User: A phenylalanine in a target loop has several binder side chains gathered around it. What are these proteins?

Expert: The target is a CdiI family contact-dependent growth inhibition immunity protein from Providencia, and its partner is a 63-residue minibinder. Every structure and outcome here is a model's prediction, with no binding measurements behind it.

User: These are the sequences.

Target: MLDYDSGDNVSIRVNERFYFIFVLSGYHFFVRDNETPVYCLEKDTTEEKLGEMLKLALSQCRIIDPYENSDFFDRKRIDEDYKEWVGDVLIKCKFKSIKSLFLNMMSCSIKRINGNIILQPSLHKKLKDWTRDGYSDDDDIILPDTVTNAELGKAIKEVLSRCRSMVK

Starting binder: MIDYKKLAKKLAKKNGMKNLTKDEIWDLMLGIAMLQMGYGVKVVSKVSKVDEKTLEKLKEELQ

Predicted structure:
């Protein structure tokens, strides 16, 4: 029996130029969904647009059981899809290098569960790696899932402001 | 939310597994998640590609 508390999950990342929004799907173990794009918004986008896009991403999350869909959790496919995204972003968004894309990138996790949206900051620990080291539930923002797009966008900016980096 | 990568590395170290590749860590992450979903060791082993003996040890530690 699948745990209803699994919820909808989204990862949002930001560097000095763009927000990137990743739809995550699965059950207990979540990976980038293979049927949605990575959404991209310019850093100067409005709080309303940011919240709107985040709600769209949350609506696209799927419950995927590894017993029934083991290919969805294949690491090689997931890694290849991610590398393709990186390559596309380097060209389309005109980043000079992988380092320039990731160097100042912060990440937050967003979960919609039980009528709430929970936004969680993270530590940029290695160039391409974010962890919860040094964070607790006290650092999270919790909103009712009835918030407006603008309210959600404002909270996204706030939680990203709580992120820290060890990457130089 | 459970950090399956951190959990997999912790349990692997506790069970004497050293120098795991990224593929092996991934397999453990998937195996641990499936054990927590309540799947039996034989099913988990087939899907995650982690051997049954390893999964039996992990199941005991996750209790």
């Amino acid at each position: 029996m699948l745990d209803y508390d699994s919820g909808d999950n989204v990862s949002i990342r930001v560097n000095e130029r763009f927000y990137f929004i990743f739809v995550l799907s699965g059950y207990h173990f979540f990976v980038r969904d293979n049927e949605t794009p990575v959404y991209c918004l310019e850093k100067d986008t409005t709080e309303e647009k940011l919240g709107e896009m985040l709600k769209l991403a949350l609506s696209q999350c799927r419950i995927i059981d590894p017993y029934e869909n083991s290919d969805f959790f294949d690491r090689k496919r997931i890694d290849e899809d991610y590398k393709e995204w990186v390559g596309d972003v380097l060209i389309k968004c005109k980043f000079k290098s992988i380092k320039s894309l990731f160097l100042n990138m912060m990440s937050c996790s967003i979960k919609r569960i039980n009528g709430n949206i929970i936004l969680q900051p993270s530590l940029h620990k290695k160039l391409k790696d974010w962890t919860r080291d040094g964070y607790s539930d006290d650092d999270d923002i919790i909103l009712p899932d009835t918030v407006t797009n603008a309210e959600l966008g404002k909270a996204i900016k706030e939680v990203l402001s709580r992120c820290r980096s060890m990457v130089k | 939310m459970i950090d399956y990568k951190k959990l997999a590395k912790k349990l692997a170290k506790k069970n004497g597994m050293k120098n795991l590749t990224k593929d092996e860590i991934w397999d453990l992450m998937l195996g641990i998640a499936m054990l927590q979903m309540g799947y039996g060791v034989k099913v988990v082993s087939k899907v995650s590609k982690v051997d049954e003996k390893t999964l039996e040890k992990l199941k005991e530690e996750l209790q």

Where do they meet?

Expert: That phenylalanine is target F29, met by binder Y4 from helix 1 and W26, M29, L30 and A33 from helix 2. The interface extends to target R75 on one side and target D65, P66 and Y67 on the other. Each mutant is compared with the baseline, the best design so far.

User: Evaluate K22Q+M37F: better binder, worse binder, or equivalent?

Expert: Equivalent, by prediction. Binder position 22 only grazes target R75 either way. Further along helix 2, M37 rests on target Y27, H28 and P66, while F37 keeps just H28. Binder Y39 picks up Y27 and P66, which may compensate. Neither mutation is kept.

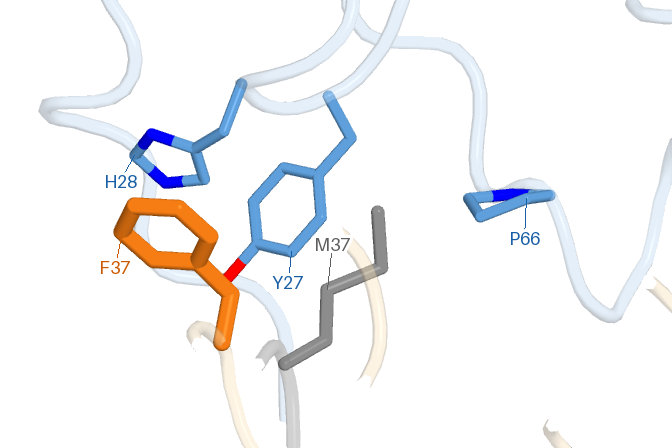
M37F beside target Y27, H28 and P66, with the old side chain gray, the new one orange and target residues blue. Dashes in these pictures mark polar contacts in a single prediction; some don't hold up in repeat predictions, and the text doesn't count them.

User: In what direction, if any, would K6A move binding?

Expert: Predicted binding stays about where it is. Neither lysine nor alanine at this helix 1 position makes a lasting target contact, so the baseline stands.

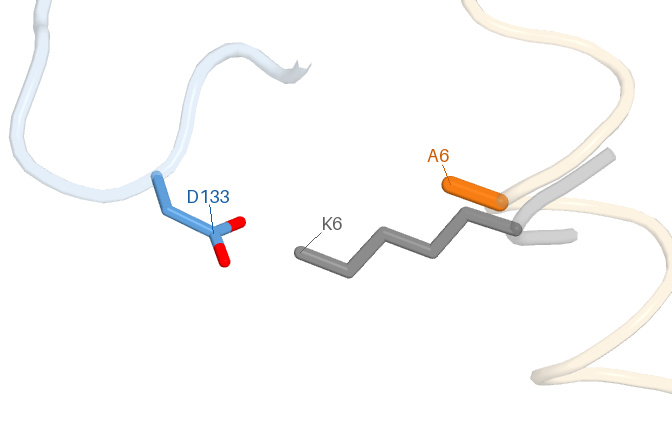
K6A with target D133.

User: Can you tell me how binding shifts, if at all, with D23E?

Expert: It shifts downward in the model. Binder D23, in helix 2, forms a salt bridge with target R75. Glutamate merely lies against that arginine, and binder D27 takes over the bridge. The charge is unchanged, so side-chain length probably matters.

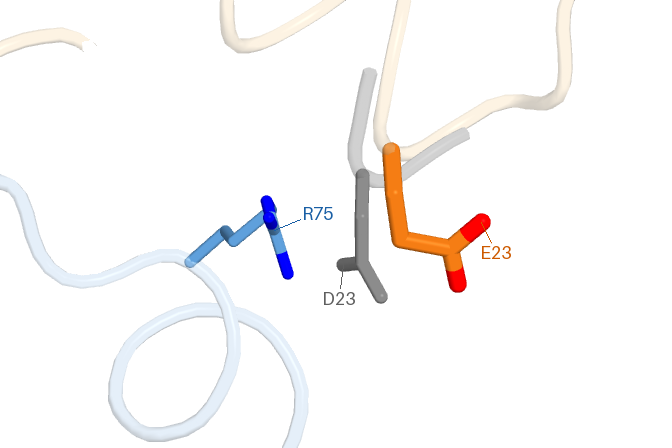
D23E beside target R75.

User: Is Y39M better, worse or equivalent?

Expert: A worse binder, as predicted. From the loop after helix 2, binder Y39 hydrogen-bonds to target D65 and lies against D65 and Y67. Methionine touches target P66 and Y67 but has no hydroxyl to offer the aspartate, a likely cause of the drop.

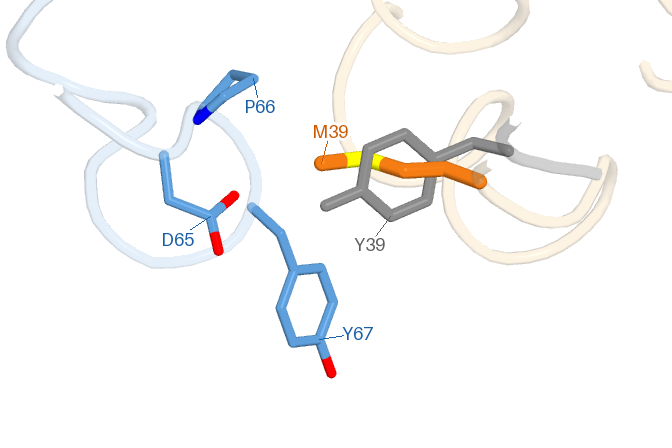
Y39M among target D65, P66 and Y67.

User: Which way, if any, would Y4A move binding?

Expert: No real movement is expected, and the baseline stays. Binder Y4 covers target H28 and F29, whereas alanine reaches only F29. Binder A33 and Q36 settle against H28, perhaps standing in for the ring.

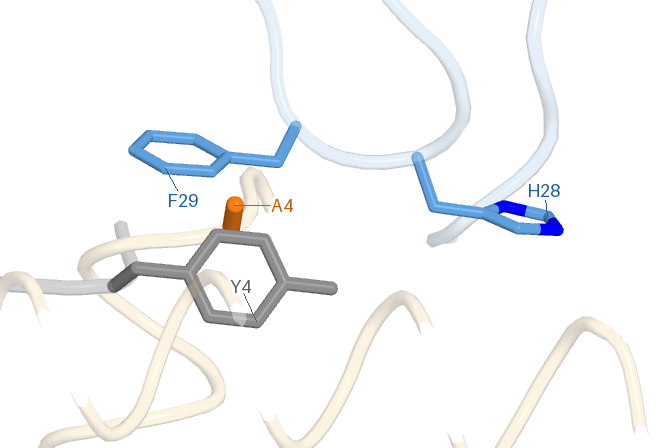
Y4A beside target H28 and F29.

User: How does binding shift, if at all, with D23L+M34L?

Expert: Sharply downward, by prediction. The mutant gives up the charge that pairs with target R75 and alters the helix 2 methionine lying on target P66 and Y67. The model cannot place this binder reliably, so there are no new contacts to read, and neither mutation can be singled out.

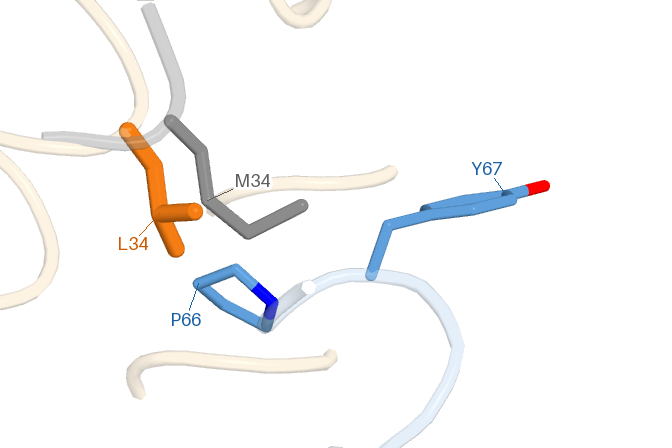
M34L with target P66 and Y67.

User: Evaluate L30V.

Expert: A worse binder in the model. Binder L30 spans target F29, P66 and F73, while valine reaches only F29. The shorter side chain probably leaves this hydrophobic patch underfilled.

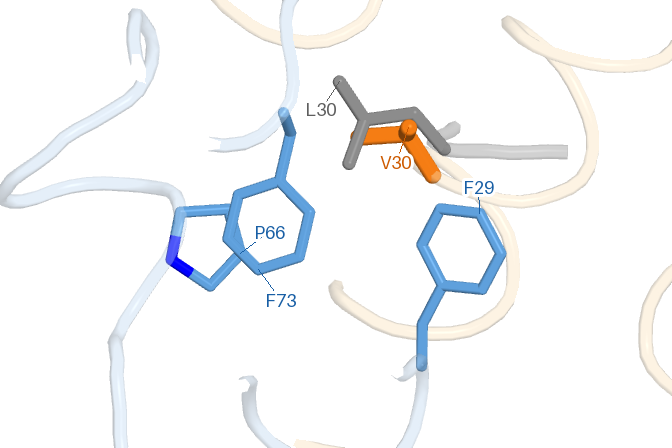
L30V among target F29, P66 and F73.

User: In what direction, if any, would W26Y move binding?

Expert: Upward, by prediction, and it becomes the baseline. Like tryptophan, the binder's tyrosine nestles among target F29, V31, R75 and I78 and hydrogen-bonds to the backbone of F73. The change shows up nearby: binder D23 now also lies against R75, and binder D27 adds a salt bridge to it. The smaller ring may let helix 2 sit more favorably against the arginine.

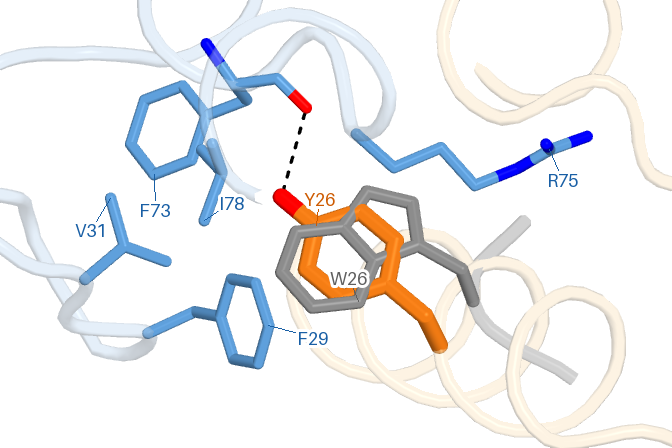
W26Y among target F29, V31, F73, R75 and I78.

User: Can you tell me how binding shifts with M1L+M29L+Y39K?

Expert: The model shifts it far downward. At the binder's N-terminus, leucine keeps target K111 and adds I118 and Q120, while binder L29 stays on target F29. Binder K39 forms a salt bridge with target D65 but loses the tyrosine's contact with Y67. That fits a need for the ring, though the mutations are not separated.

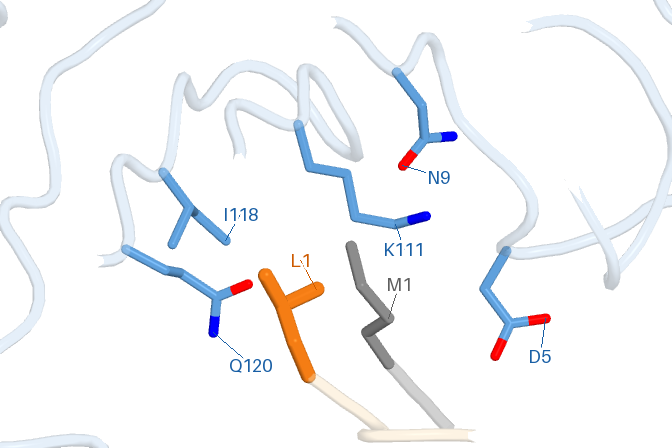
M1L with target D5, N9, K111, I118 and Q120.

User: Is Y4Q+D23W+M29Y better, worse or equivalent?

Expert: A much worse binder is predicted. Binder Q4 hydrogen-bonds to the backbone of target H28 but leaves target F29, which position 29 still touches. Binder W23 lies on target R75 and D79 with no salt bridge. Losing that charge is a plausible contributor, given D23E.

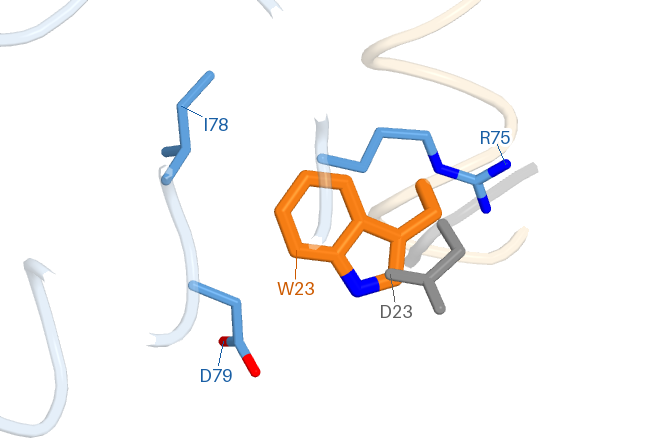
D23W beside target R75, I78 and D79.

User: Which way would M1H+Y39F+V47T move binding, if at all?

Expert: Downward, in the model. Binder H1 only brushes target K111 and Q120, and T47, in helix 3, comes to rest on target S70. Binder F39 keeps target Y67 but lacks the hydroxyl for D65. That echoes Y39M, although the other mutations may share the cost.

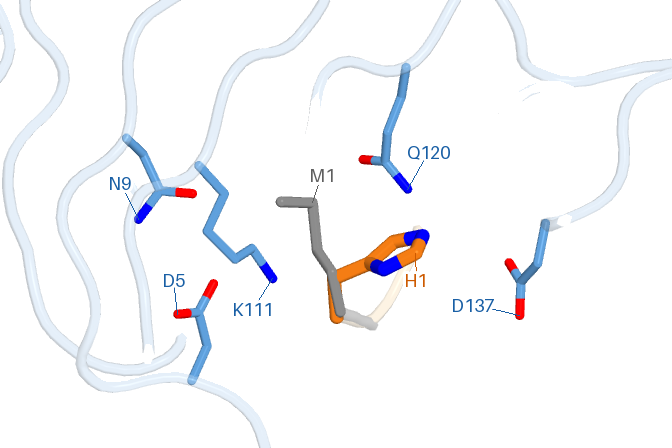
M1H with target D5, N9, K111, Q120 and D137.

User: How does binding shift, if at all, with Y4N+M29V?

Expert: It is expected to fall. Binder N4 leaves target F29 and hardly reaches H28. Binder V29 stays on F29, but its neighbor L30 loses target F73. Since Y4A is tolerated, valine's poor fit in helices is one suspect, but this pair cannot settle it.

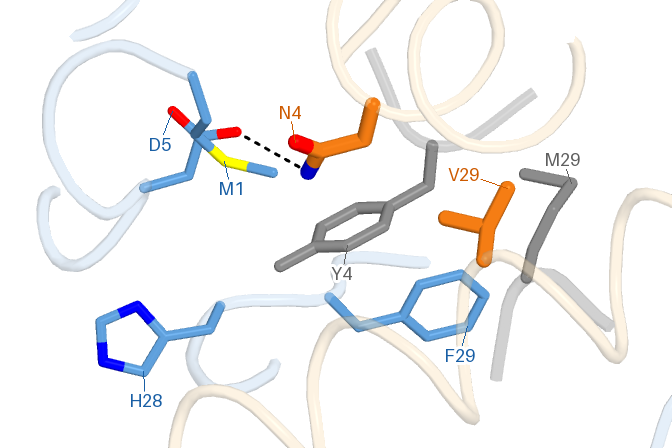
Y4N+M29V with target M1, D5, H28 and F29.

User: Evaluate D23L+Y26F+D27S.

Expert: A far worse binder, by prediction. Both salt bridges to target R75 vanish: binder L23 just leans on it, and S27 has no lasting contact. Binder F26 fills the same pocket as tyrosine but cannot hydrogen-bond to the backbone of target F73. Nonpolar contact alone seems insufficient here, though the losses cannot be weighed separately.

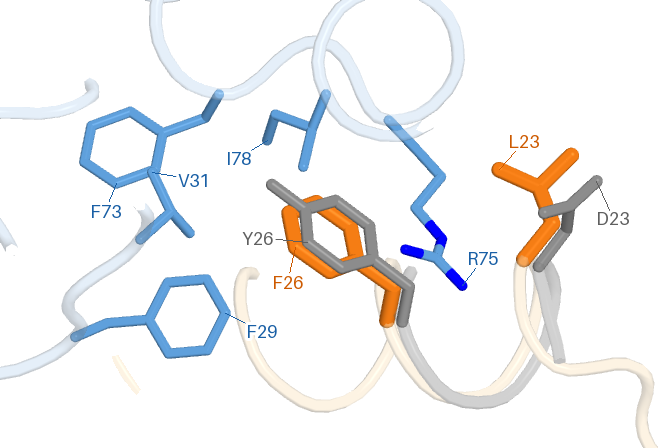
Y26F+D23L among target F29, V31, F73, R75 and I78.

User: In what direction, if any, would M37E move binding?

Expert: Steeply downward, as modelled. The binder's glutamate stays against target Y27 and H28 and gains a hydrogen bond to Y27, but loses P66. M37F also loses P66 without an overall drop, so the likelier problem is a charge in a largely nonpolar spot near target D65.

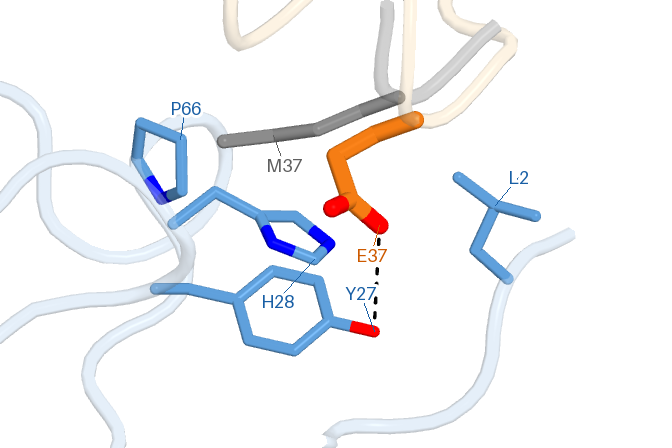
M37E among target L2, Y27, H28 and P66.

User: Can you tell me how binding shifts with L30F+V43L+V47L?

Expert: Predicted binding drops a long way. Binder F30 still meets target F29, P66 and F73, L43 still meets Y67, and L47 still skims P66 and S70. Binder M34 loses target Y67. The contacts explain little, though the added bulk may cause crowding.

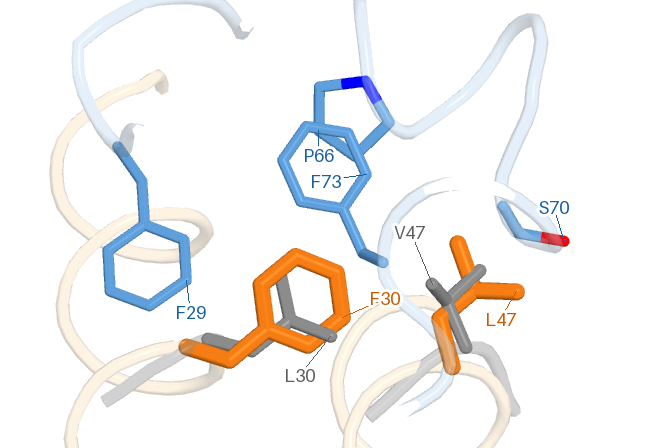
L30F+V47L with target F29, P66, S70 and F73.

User: Is V47F better, worse or equivalent?

Expert: Much worse, by prediction. Binder V47 lies at the fringe of target P66 and S70. Phenylalanine presses onto target Y67 and S70, while binder M34 loses Y67. The ring may be intruding on packing that already works.

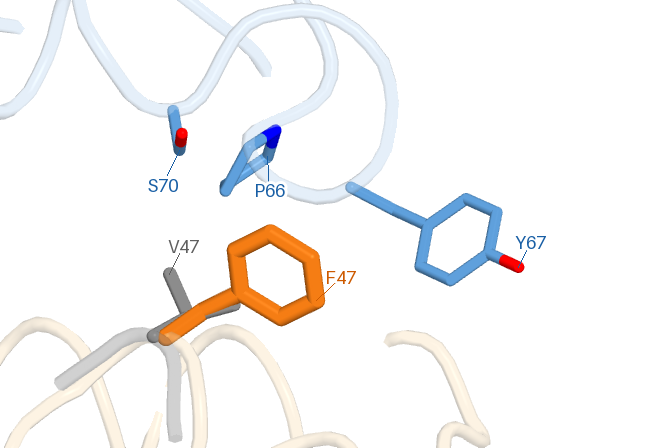
V47F beside target P66, Y67 and S70.

User: Which way, if any, would Y26Q move binding?

Expert: Far downward in the model, which finds no dependable placement for the binder. Glutamine can donate a hydrogen bond, but it probably cannot replace a ring among target F29, V31, R75 and I78.

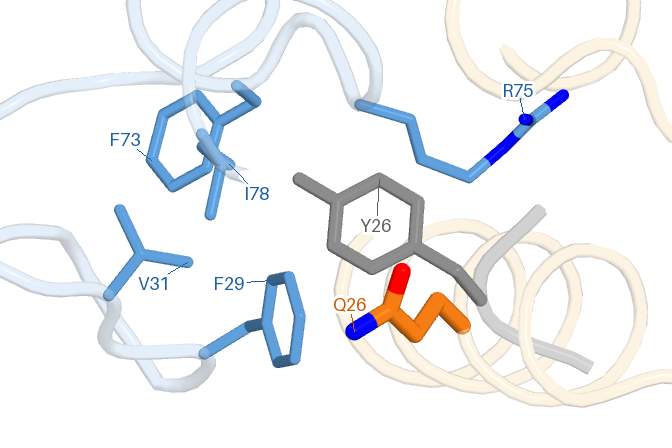
Y26Q with target F29, V31, F73, R75 and I78.

User: How does binding shift, if at all, with M1S+Q36I?

Expert: It shifts upward by prediction, and both mutations join the baseline. Binder M1 rests on target K111, whereas serine only skims K111 and Q120. In helix 2, binder Q36 has no lasting contact, and isoleucine just grazes target L2. These faint contacts do not explain the gain or show which mutation supplies it.

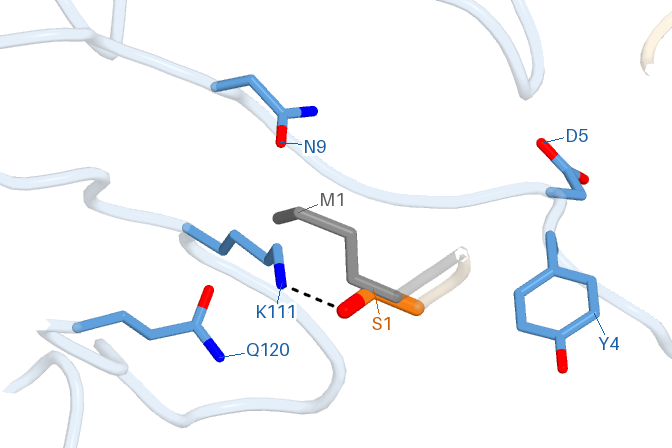
M1S with target Y4, D5, N9, K111 and Q120.

User: Evaluate M29Q+M37I+E61S.

Expert: A better binder is predicted, and this becomes the baseline. Binder Q29 stays on target F29, and I37 keeps the methionine's contacts with target Y27, H28 and P66. Position 61, in helix 4, has no lasting target contact before or after. Isoleucine suits the nonpolar setting, but the contacts change too little to assign credit.

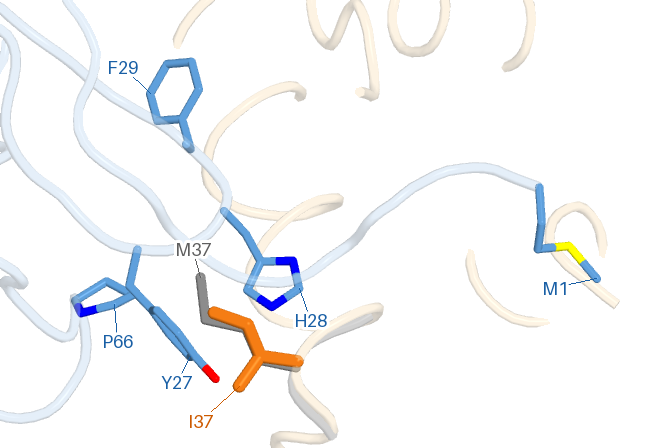
M37I among target M1, Y27, H28, F29 and P66.

User: Which design is best overall?

Expert: The one carrying M1S+W26Y+M29Q+Q36I+M37I+E61S. It is predicted to bind far better than the starting design, with a confidently modelled interface.

Its sequence: SIDYKKLAKKLAKKNGMKNLTKDEIYDLQLGIAMLIIGYGVKVVSKVSKVDEKTLEKLKESLQ

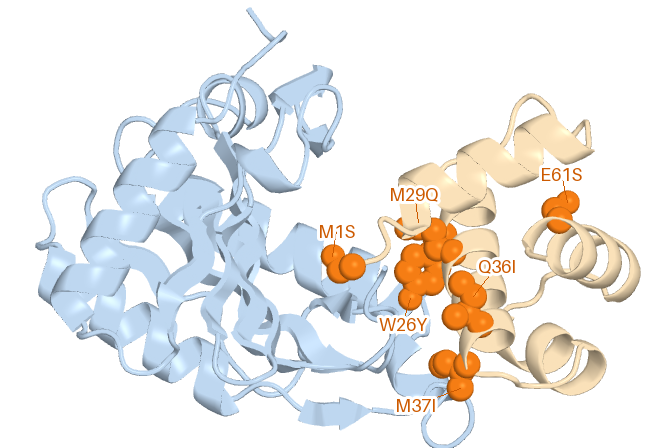
The whole final complex, with the target pale blue, the binder pale orange and side chains that differ from the start as orange spheres.

User: What does this target want from a binder?

Expert: The predictions favor an aromatic hydrogen-bond donor at binder position 26, tyrosine over tryptophan, filling the pocket beside target F29 and reaching the F73 backbone. They favor aspartates at binder 23 and 27 for target R75, and leucine at 30 for target F29 and F73.

On the other side, they favor binder Y39, with its hydroxyl on target D65 and its ring on Y67, and an uncharged, hydrophobic residue such as isoleucine at 37. Binder M34, V43 and V47 complete the packing around target P66, Y67 and S70, though 34 and 43 are never changed alone. Binder positions 4 and 6 each tolerate alanine.

The predictions disfavor removing the ring at 26, lengthening D23, shortening L30, replacing Y39, putting a negative charge at 37 or adding a bulky ring at 47.